A tyrosine sits on a helix of bacterial cytidine deaminase, and our starting nanobody gathers around its ring. We are going to alter that nanobody and ask what this patch of the enzyme prefers. Every structure and every change in binding comes from a computer model, with nothing measured at the bench.

Here is the target: MELSPQERTQLCQAAKKAAQLAYAPYSKFRVGAAVLGKNKIYEGTNVENASYGLCLCAERSALAYAISQGEREFRAIAVACIDAKDPNNIQLMMPCGACRQWIAELAPNAEIIICGTDHQSFSLEDLLPMAFRLE

And here is the starting nanobody: QVKLEESGGGLVQAGRSLRLSCAASEHLSRHFASGWFRQAPGKERESVAVIDYDGDFTSYADSVKGRFTISRDNAKKTLYLQMNSLKPEDTAVYYCAAILLSRNQIRSWGQGTQVTVSS

This is the structural model for those sequences.
Amino acid sequence: MELSPQERTQLCQAAKKAAQLAYAPYSKFRVGAAVLGKNKIYEGTNVENASYGLCLCAERSALAYAISQGEREFRAIAVACIDAKDPNNIQLMMPCGACRQWIAELAPNAEIIICGTDHQSFSLEDLLPMAFRLE
Amino acid sequence: QVKLEESGGGLVQAGRSLRLSCAASEHLSRHFASGWFRQAPGKERESVAVIDYDGDFTSYADSVKGRFTISRDNAKKTLYLQMNSLKPEDTAVYYCAAILLSRNQIRSWGQGTQVTVSS
């Protein structure tokens, strides 16, 4: 079921609001995510750790929360980086490899929305064209 | 795209010291941490040390705490790793990296410098 423009706007607003609560003392680059389930929105933030490999991206935070609340249907995932100052920072807003793998497992058909000045939508296929054979 | 180049590796006797340097082609964004990683033969690449942009916070692997010191000079676009009391298990190719911790992404890797510690 395709999202309405209002649903996309609402989801991006939720992601931006969540980003304000991010734990980003090292990068000072706050990221929020909002996952749309069947009829509920689940928010998450990045949670940094000084040990590389233990950082939790906002998308995974939101997905984990949604799963923990019993959600199993995922329509969309919105990501917002509220400290991005450069319009070219779209690359800093894209989900990381770990988040793309979580999306492939949990929400393969979800619309992925990058919330900037204008929202940009992607499918998982748009993000993982070279990852056809996942390991 | 930032290019990173390591130097200072070599062959050294156990118990001695080396200092690695990593030169960046341009200034990093303030949102980037920098780090040293290493890869021994037949093993996966592992984090050794990380420093935030301002140098206010550092993190070390347990195996190198008290022996290695990470530092940076943003004006010179250079990252350093002082390695004291070297052990044979420190033998590896050492890589520097520009890290965006908020997205769990390594945005740039150096080509690596070999450190070999002999008994």

Numbering runs straight along each chain, without an antibody scheme. Swaps are always in the binder, and each mutant is compared with the best design so far, which we call the parent sequence.

We begin in CDR3 with S102K. The binder's Ser102 rests against the target's Phe29, and its backbone hydrogen bonds to the target's Glu48. The predicted call is greatly weakened binding. The model cannot place this mutant reliably, so we have no new contacts to read. Lysine might seem a natural partner for glutamate, but it is probably too long for this spot.

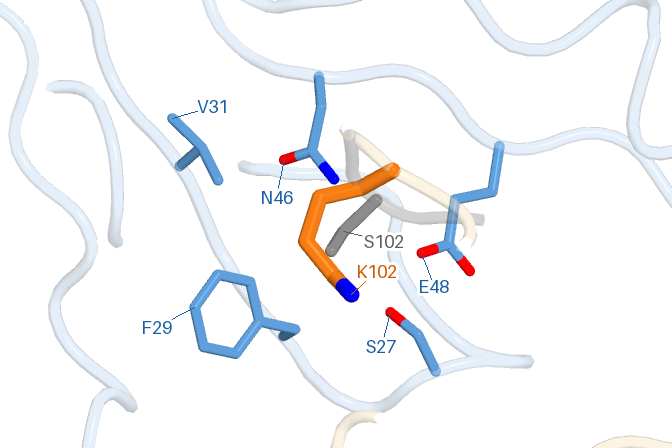
S102K near the target's Phe29 and Glu48, with the old side chain in gray, the new one in orange and target residues in blue. Each close-up shows one of several predicted models, with close polar atoms joined by dashes; the text goes by what most predictions agree on, which may be fewer bonds.

Now H31W, in CDR1. The histidine hydrogen bonds to the backbone of the target's Ser27 and Lys28 and leans on its Phe29. The computed binding call is a large loss, again without a trustworthy pose. A bulkier ring with only one nitrogen may be unable to reproduce that arrangement.

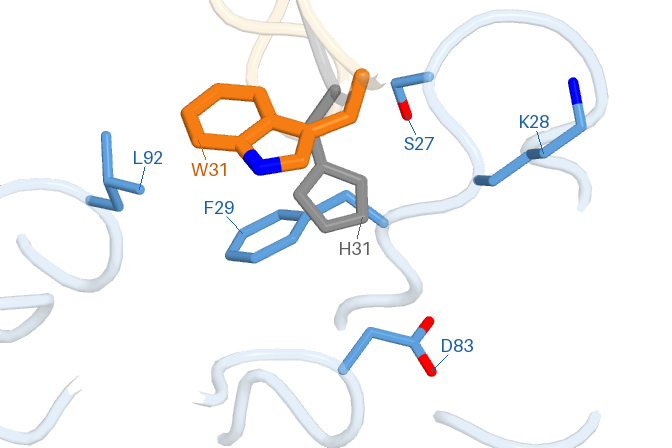
H31W laid onto the parent's pose, near the target's Ser27, Lys28 and Phe29.

Next comes F57Y/R103W/R107W. In CDR2, Phe57 lies against the target's Tyr26. In CDR3, Arg103 touches the target's Val31 and forms a salt bridge with its Glu59, while Arg107 grazes its Gln91 and Leu92. Evaluated together, the swaps draw a strongly unfavorable prediction. No dependable pose emerges. Removing the salt bridge is a reasonable suspect, but we cannot separate the three changes.

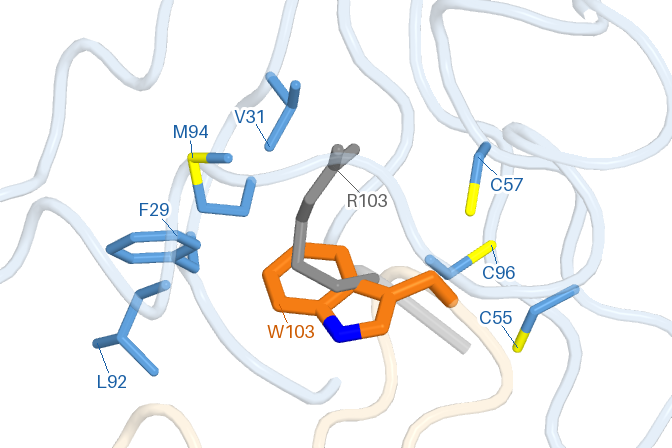
R103W laid onto the parent's pose, near the target's Val31, Cys57 and Met94.

S102V returns to the serine beside the target's Phe29 and Glu48. The model says it makes binding much weaker, and offers no reliable placement. Valine is only modestly larger than serine, but it branches right next to the backbone, which suggests that space here is very tight.

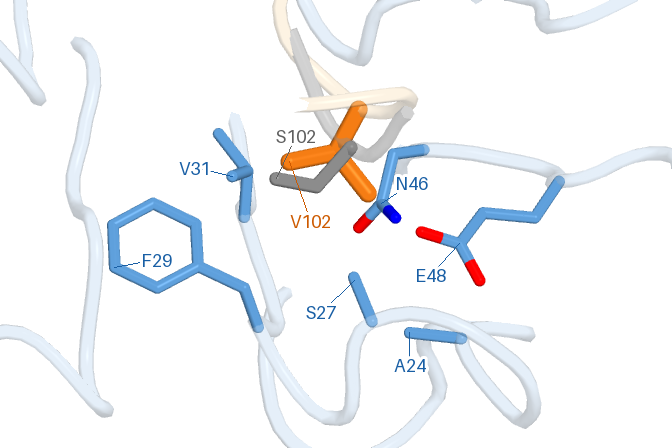
S102V near the target's Phe29, Val31 and Glu48.

Consider D52G/S102A/N104Q. The binder's Asp52, in CDR2, only brushes the target's Tyr26. Ser102 we know, and its CDR3 neighbor Asn104 touches the target's Cys55. Relative to the parent sequence, this mutant strengthens the predicted association, and it becomes the new parent.

The glycine makes no steady contact, and alanine keeps both of serine's interactions. Gln104 holds on to Cys55, packs against the target's Tyr52, and hydrogen bonds to its Arg60 and the backbone of its Tyr52 and Gly53. Elsewhere, the binder's Leu100 reaches Phe29, and its Asp54 loses a salt bridge to Lys28. Glutamine's extra reach is an attractive explanation, although no swap is isolated.

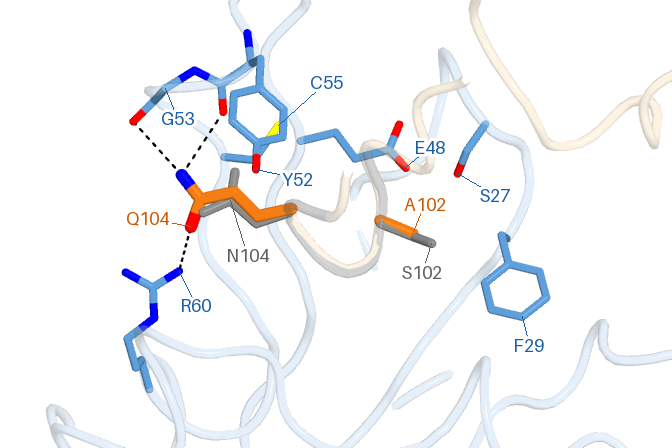
N104Q and S102A, with the target's Phe29, Glu48, Tyr52, Gly53, Cys55 and Arg60.

L101M changes a CDR3 leucine lying against the target's Tyr52 and Cys55. Following this swap, modelled binding is essentially unaltered, so we keep leucine. Methionine adds the target's Tyr26 and Ala50, and the binder's Gln104 bonds to the Cys55 backbone. But the binder's Phe57 and Ser59 leave Ala50, and its Leu100 leaves Phe29. The gains and losses may simply cancel.

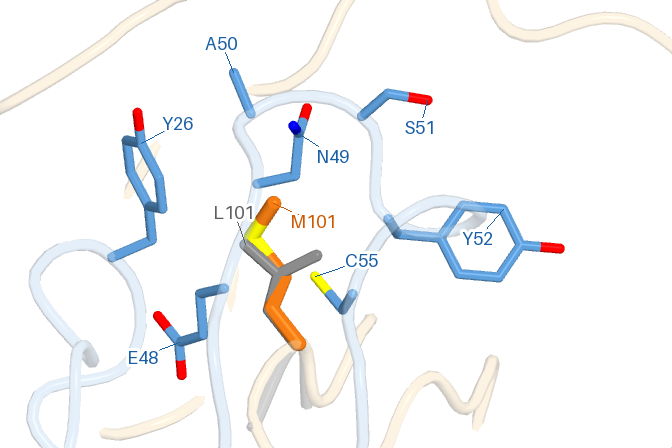
L101M among the target's Tyr26, Ala50, Tyr52 and Cys55.

I99A shortens another CDR3 side chain that rests on the target's Tyr52. Here the prediction is weakened binding relative to the parent sequence. Alanine hardly reaches the ring, the binder's framework Phe37 loses it too, and its Phe57 leaves the target's Ala50. Isoleucine's bulk seems to support a hydrophobic cluster around the tyrosine.

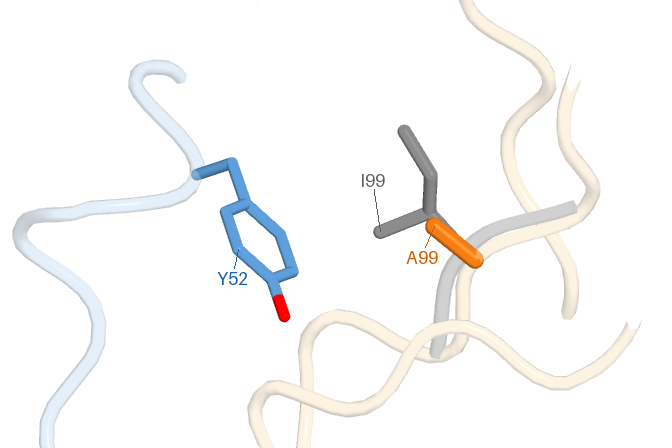
I99A beside the target's Tyr52.

With L101Y we revisit the leucine on the target's Tyr52 and Cys55. The predicted binding call is a loss. Tyrosine keeps both partners, adds the target's Ser27 and Glu48, and hydrogen bonds to its Asn49 backbone. Yet the binder's His31 loses its backbone partners, and its Phe37 comes off Tyr52. A rigid ring may displace neighbors where flexible methionine is accommodated.

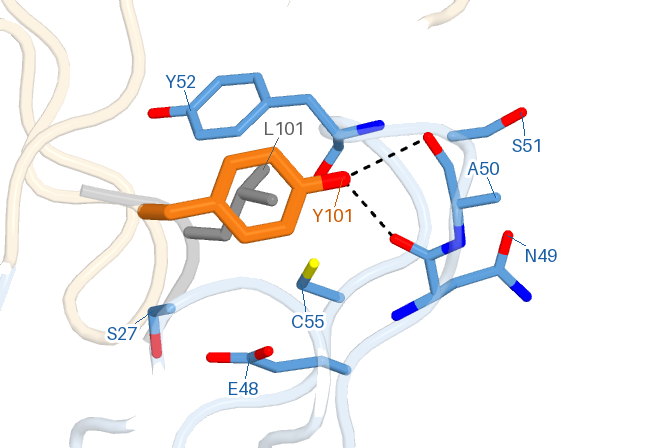
L101Y with the target's Ser27, Glu48, Asn49, Tyr52 and Cys55.

F57W enlarges the CDR2 ring that now touches the target's Tyr26 and Ala50. Evaluated for binding, it gets a favorable prediction, and we carry it forward. Tryptophan still packs against Tyr26 and also hydrogen bonds to its backbone, something phenylalanine's side chain cannot do. That probably outweighs the packing lost at Ala50 and between the binder's Leu100 and the target's Phe29.

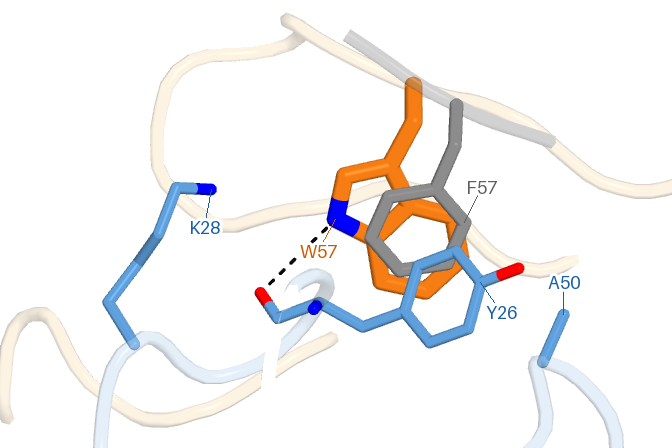
F57W near the target's Tyr26, Lys28 and Ala50.

Take D56S/A102T/Q105E. In this parent, Asp56 of CDR2 forms a salt bridge with the target's Lys28, Ala102 sits by its Phe29 and Glu48, and Gln105 of CDR3 touches its Cys96. The combination makes predicted binding far weaker.

The pose shifts. Ser56 has no steady partner, although Glu105 stays on Cys96. Thr102 keeps Phe29 but trades Glu48 for the target's Leu92 and Met93, while the binder's His31 gives up its usual hydrogen bonds and reaches the target's Lys85 and Leu92. Threonine branches like valine, so crowding is plausible, but the altered charges could matter too.

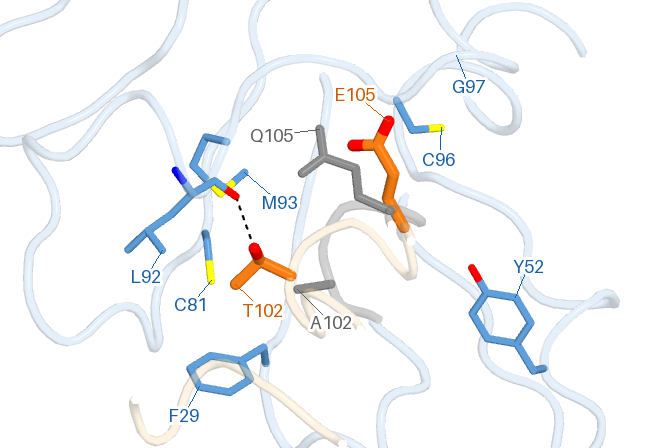
A102T and Q105E with the old binder laid onto the new pose, near the target's Phe29, Leu92, Met93 and Cys96.

D56S/W57R/Q104G involves the same salt bridge, the tryptophan on the target's Tyr26, and the glutamine bonded around its Tyr52, Gly53, Cys55 and Arg60. Relative to the parent sequence, the modelled association is sharply weakened. The model finds no convincing pose. Each swap removes an interacting side chain, and we cannot apportion the cost.

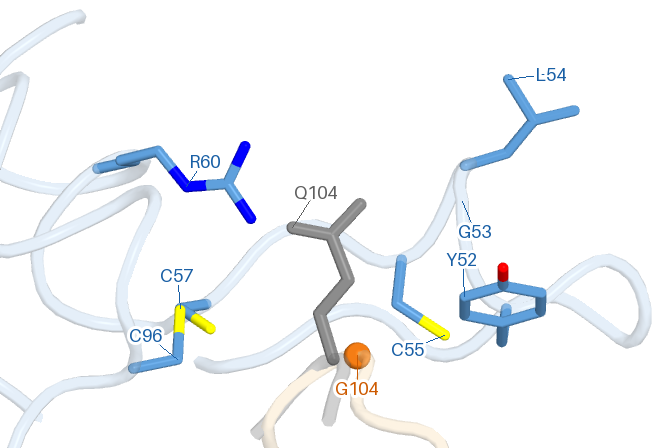
Q104G near the target's Tyr52, Gly53, Cys55 and Arg60.

A102S/Q104N/R107L restores the starting residues at those two CDR3 sites and replaces the arginine that skims the target's Gln91 and Leu92. Following these swaps, predicted binding is reduced. Serine makes the same contacts as alanine, and Leu107 makes no steady ones. Asn104 falls short of glutamine's hydrogen bonds, and the binder's Gln105 leaves the target's Cys96. This supports the idea that reach matters at 104, without proving it.

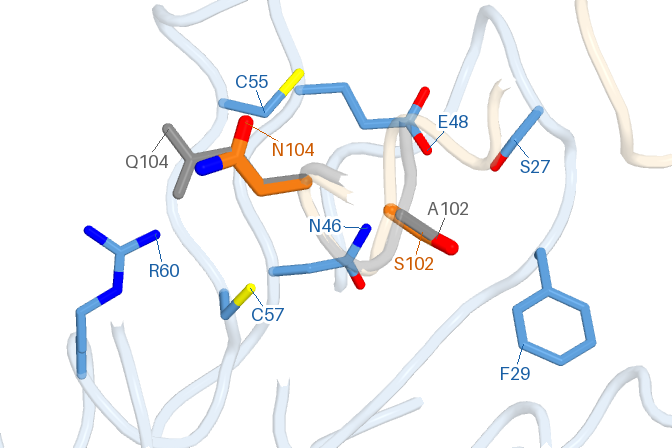
Q104N and A102S, with the target's Phe29, Glu48, Cys55 and Arg60.

A102L changes only the alanine beside the target's Phe29 and Glu48. The computed call is heavily weakened binding. Leucine touches the target's Phe29 and Val31, but the backbone bond to Glu48 disappears, as do the hydrogen bonds of the binder's His31. As with lysine and valine, the side chain appears too big for the loop to seat properly.

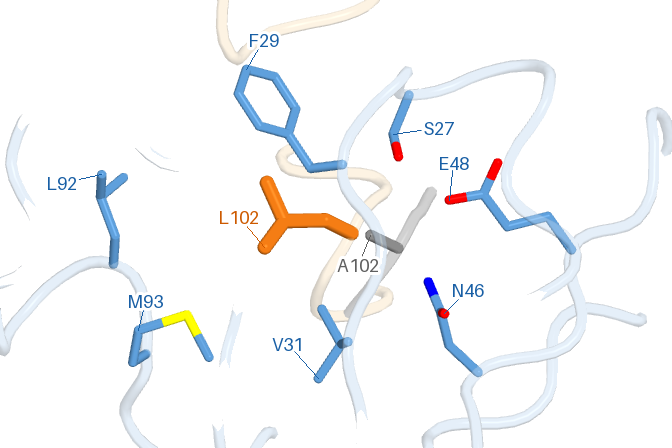
A102L near the target's Phe29, Val31 and Glu48.

L100F swaps a CDR3 leucine that lies against the target's Leu92. The predicted binding call is a gain, giving us a new parent sequence. Phenylalanine keeps Leu92 and also reaches the target's Phe29, with no contacts lost elsewhere. Its broader ring presumably spans these hydrophobic neighbors better.

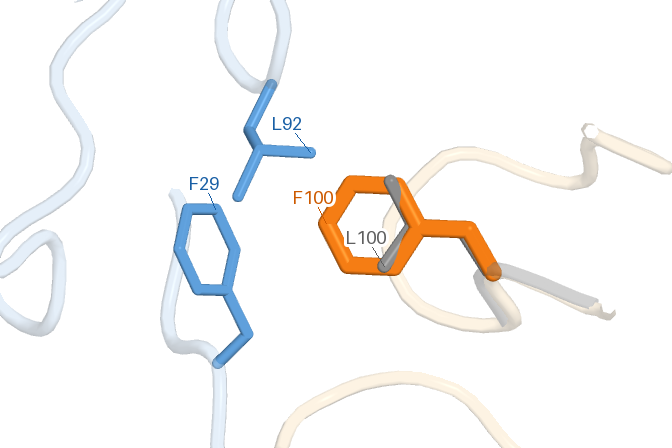
L100F with the target's Phe29 and Leu92.

H31L returns to the histidine bonded to the backbone of the target's Ser27 and Lys28. On evaluation, the predicted effect is strongly unfavorable. Leucine packs against the target's Phe29 and Leu92, but its side chain cannot hydrogen bond. The binder's Trp57 also loses its bond to Tyr26, and its Phe32 leaves Leu92. Taken with the tryptophan mutant, this suggests that both histidine's size and its polarity matter.

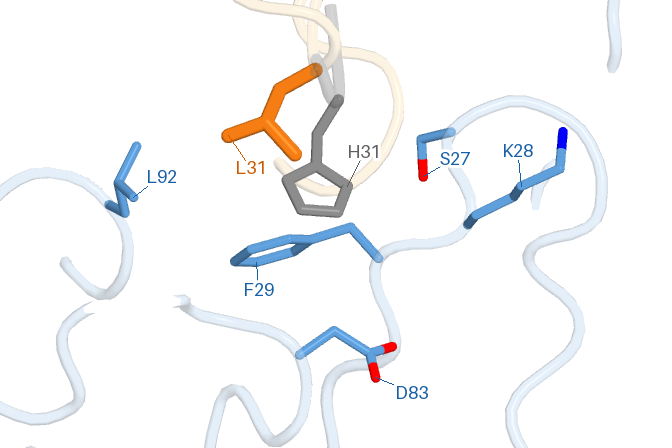
H31L near the target's Ser27, Lys28, Phe29 and Leu92.

Next door in CDR1, F32K replaces a ring resting on the target's Leu92. This makes binding weaker in the model. Lysine finds no steady contact, probably because a charged, flexible chain is a poor cover for a hydrophobic leucine.

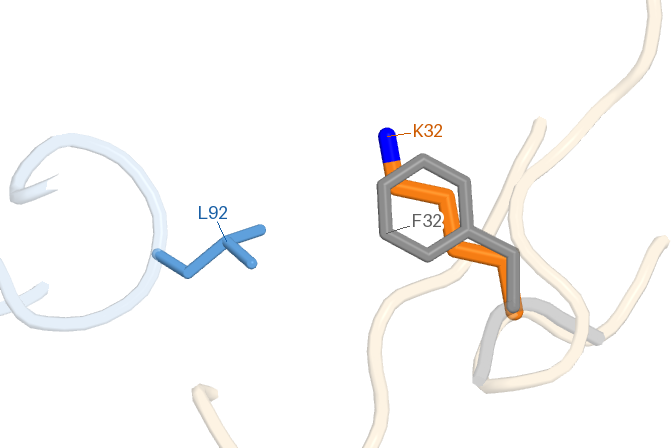
F32K beside the target's Leu92.

R30Q, also in CDR1, replaces an arginine touching the target's Lys85, positive charge beside positive charge. Relative to the parent sequence, it does not appreciably alter the predicted association, and arginine stays. Glutamine only grazes the target's Ser27 and Lys85. Perhaps relief from repulsion offsets the lost packing, or perhaps this position contributes little.

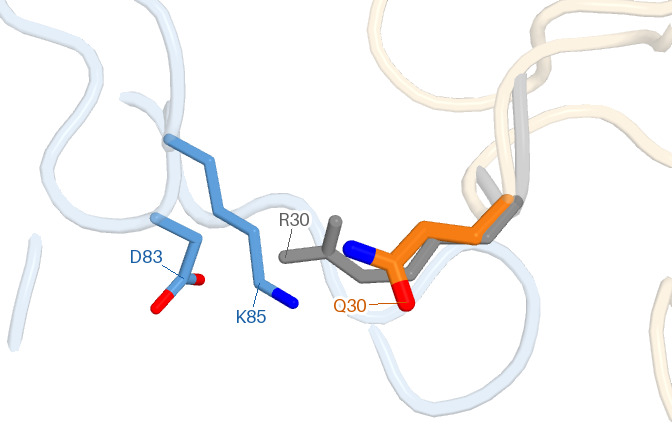
R30Q near the target's Asp83 and Lys85.

Our best design therefore carries D52G/F57W/L100F/S102A/N104Q. It is predicted to bind far better than the starting nanobody, and the model is confident in its interface.

Here is its sequence: QVKLEESGGGLVQAGRSLRLSCAASEHLSRHFASGWFRQAPGKERESVAVIGYDGDWTSYADSVKGRFTISRDNAKKTLYLQMNSLKPEDTAVYYCAAIFLARQQIRSWGQGTQVTVSS

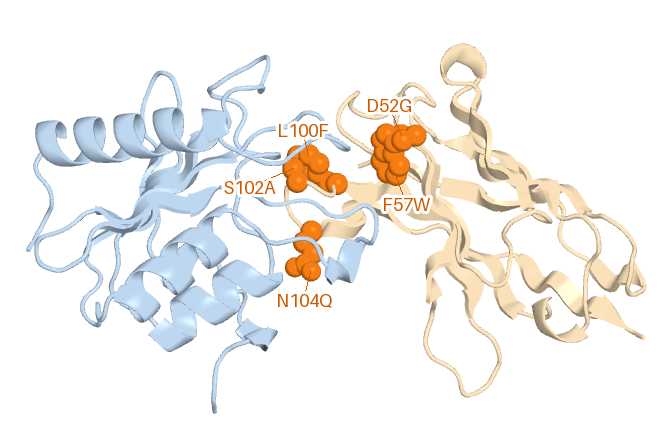
The final complex, with the target in pale blue, the binder in pale orange and the side chains that differ from the start as orange spheres.

So what does this target want? The predictions favor hydrophobic cover for its Tyr52, from the binder's Ile99 and a leucine or methionine at 101. They favor phenylalanines at binder positions 32 and 100 against the target's Leu92, the latter also reaching Phe29. Along the target's loop from Tyr26 to Lys28, they favor rings that hydrogen bond to backbone, namely the binder's His31 and Trp57.

Binder position 102 does best with alanine or serine, keeping its backbone bonded to the target's Glu48. The binder's Gln104 and its salt bridges, Asp56 to Lys28 and Arg103 to Glu59, look worth keeping, though none is tested alone. The predictions argue against bulk or branching at 102, tryptophan or leucine at 31, lysine at 32, alanine at 99 and tyrosine at 101. Above all, they favor added packing that leaves the neighboring hydrogen bonds in place.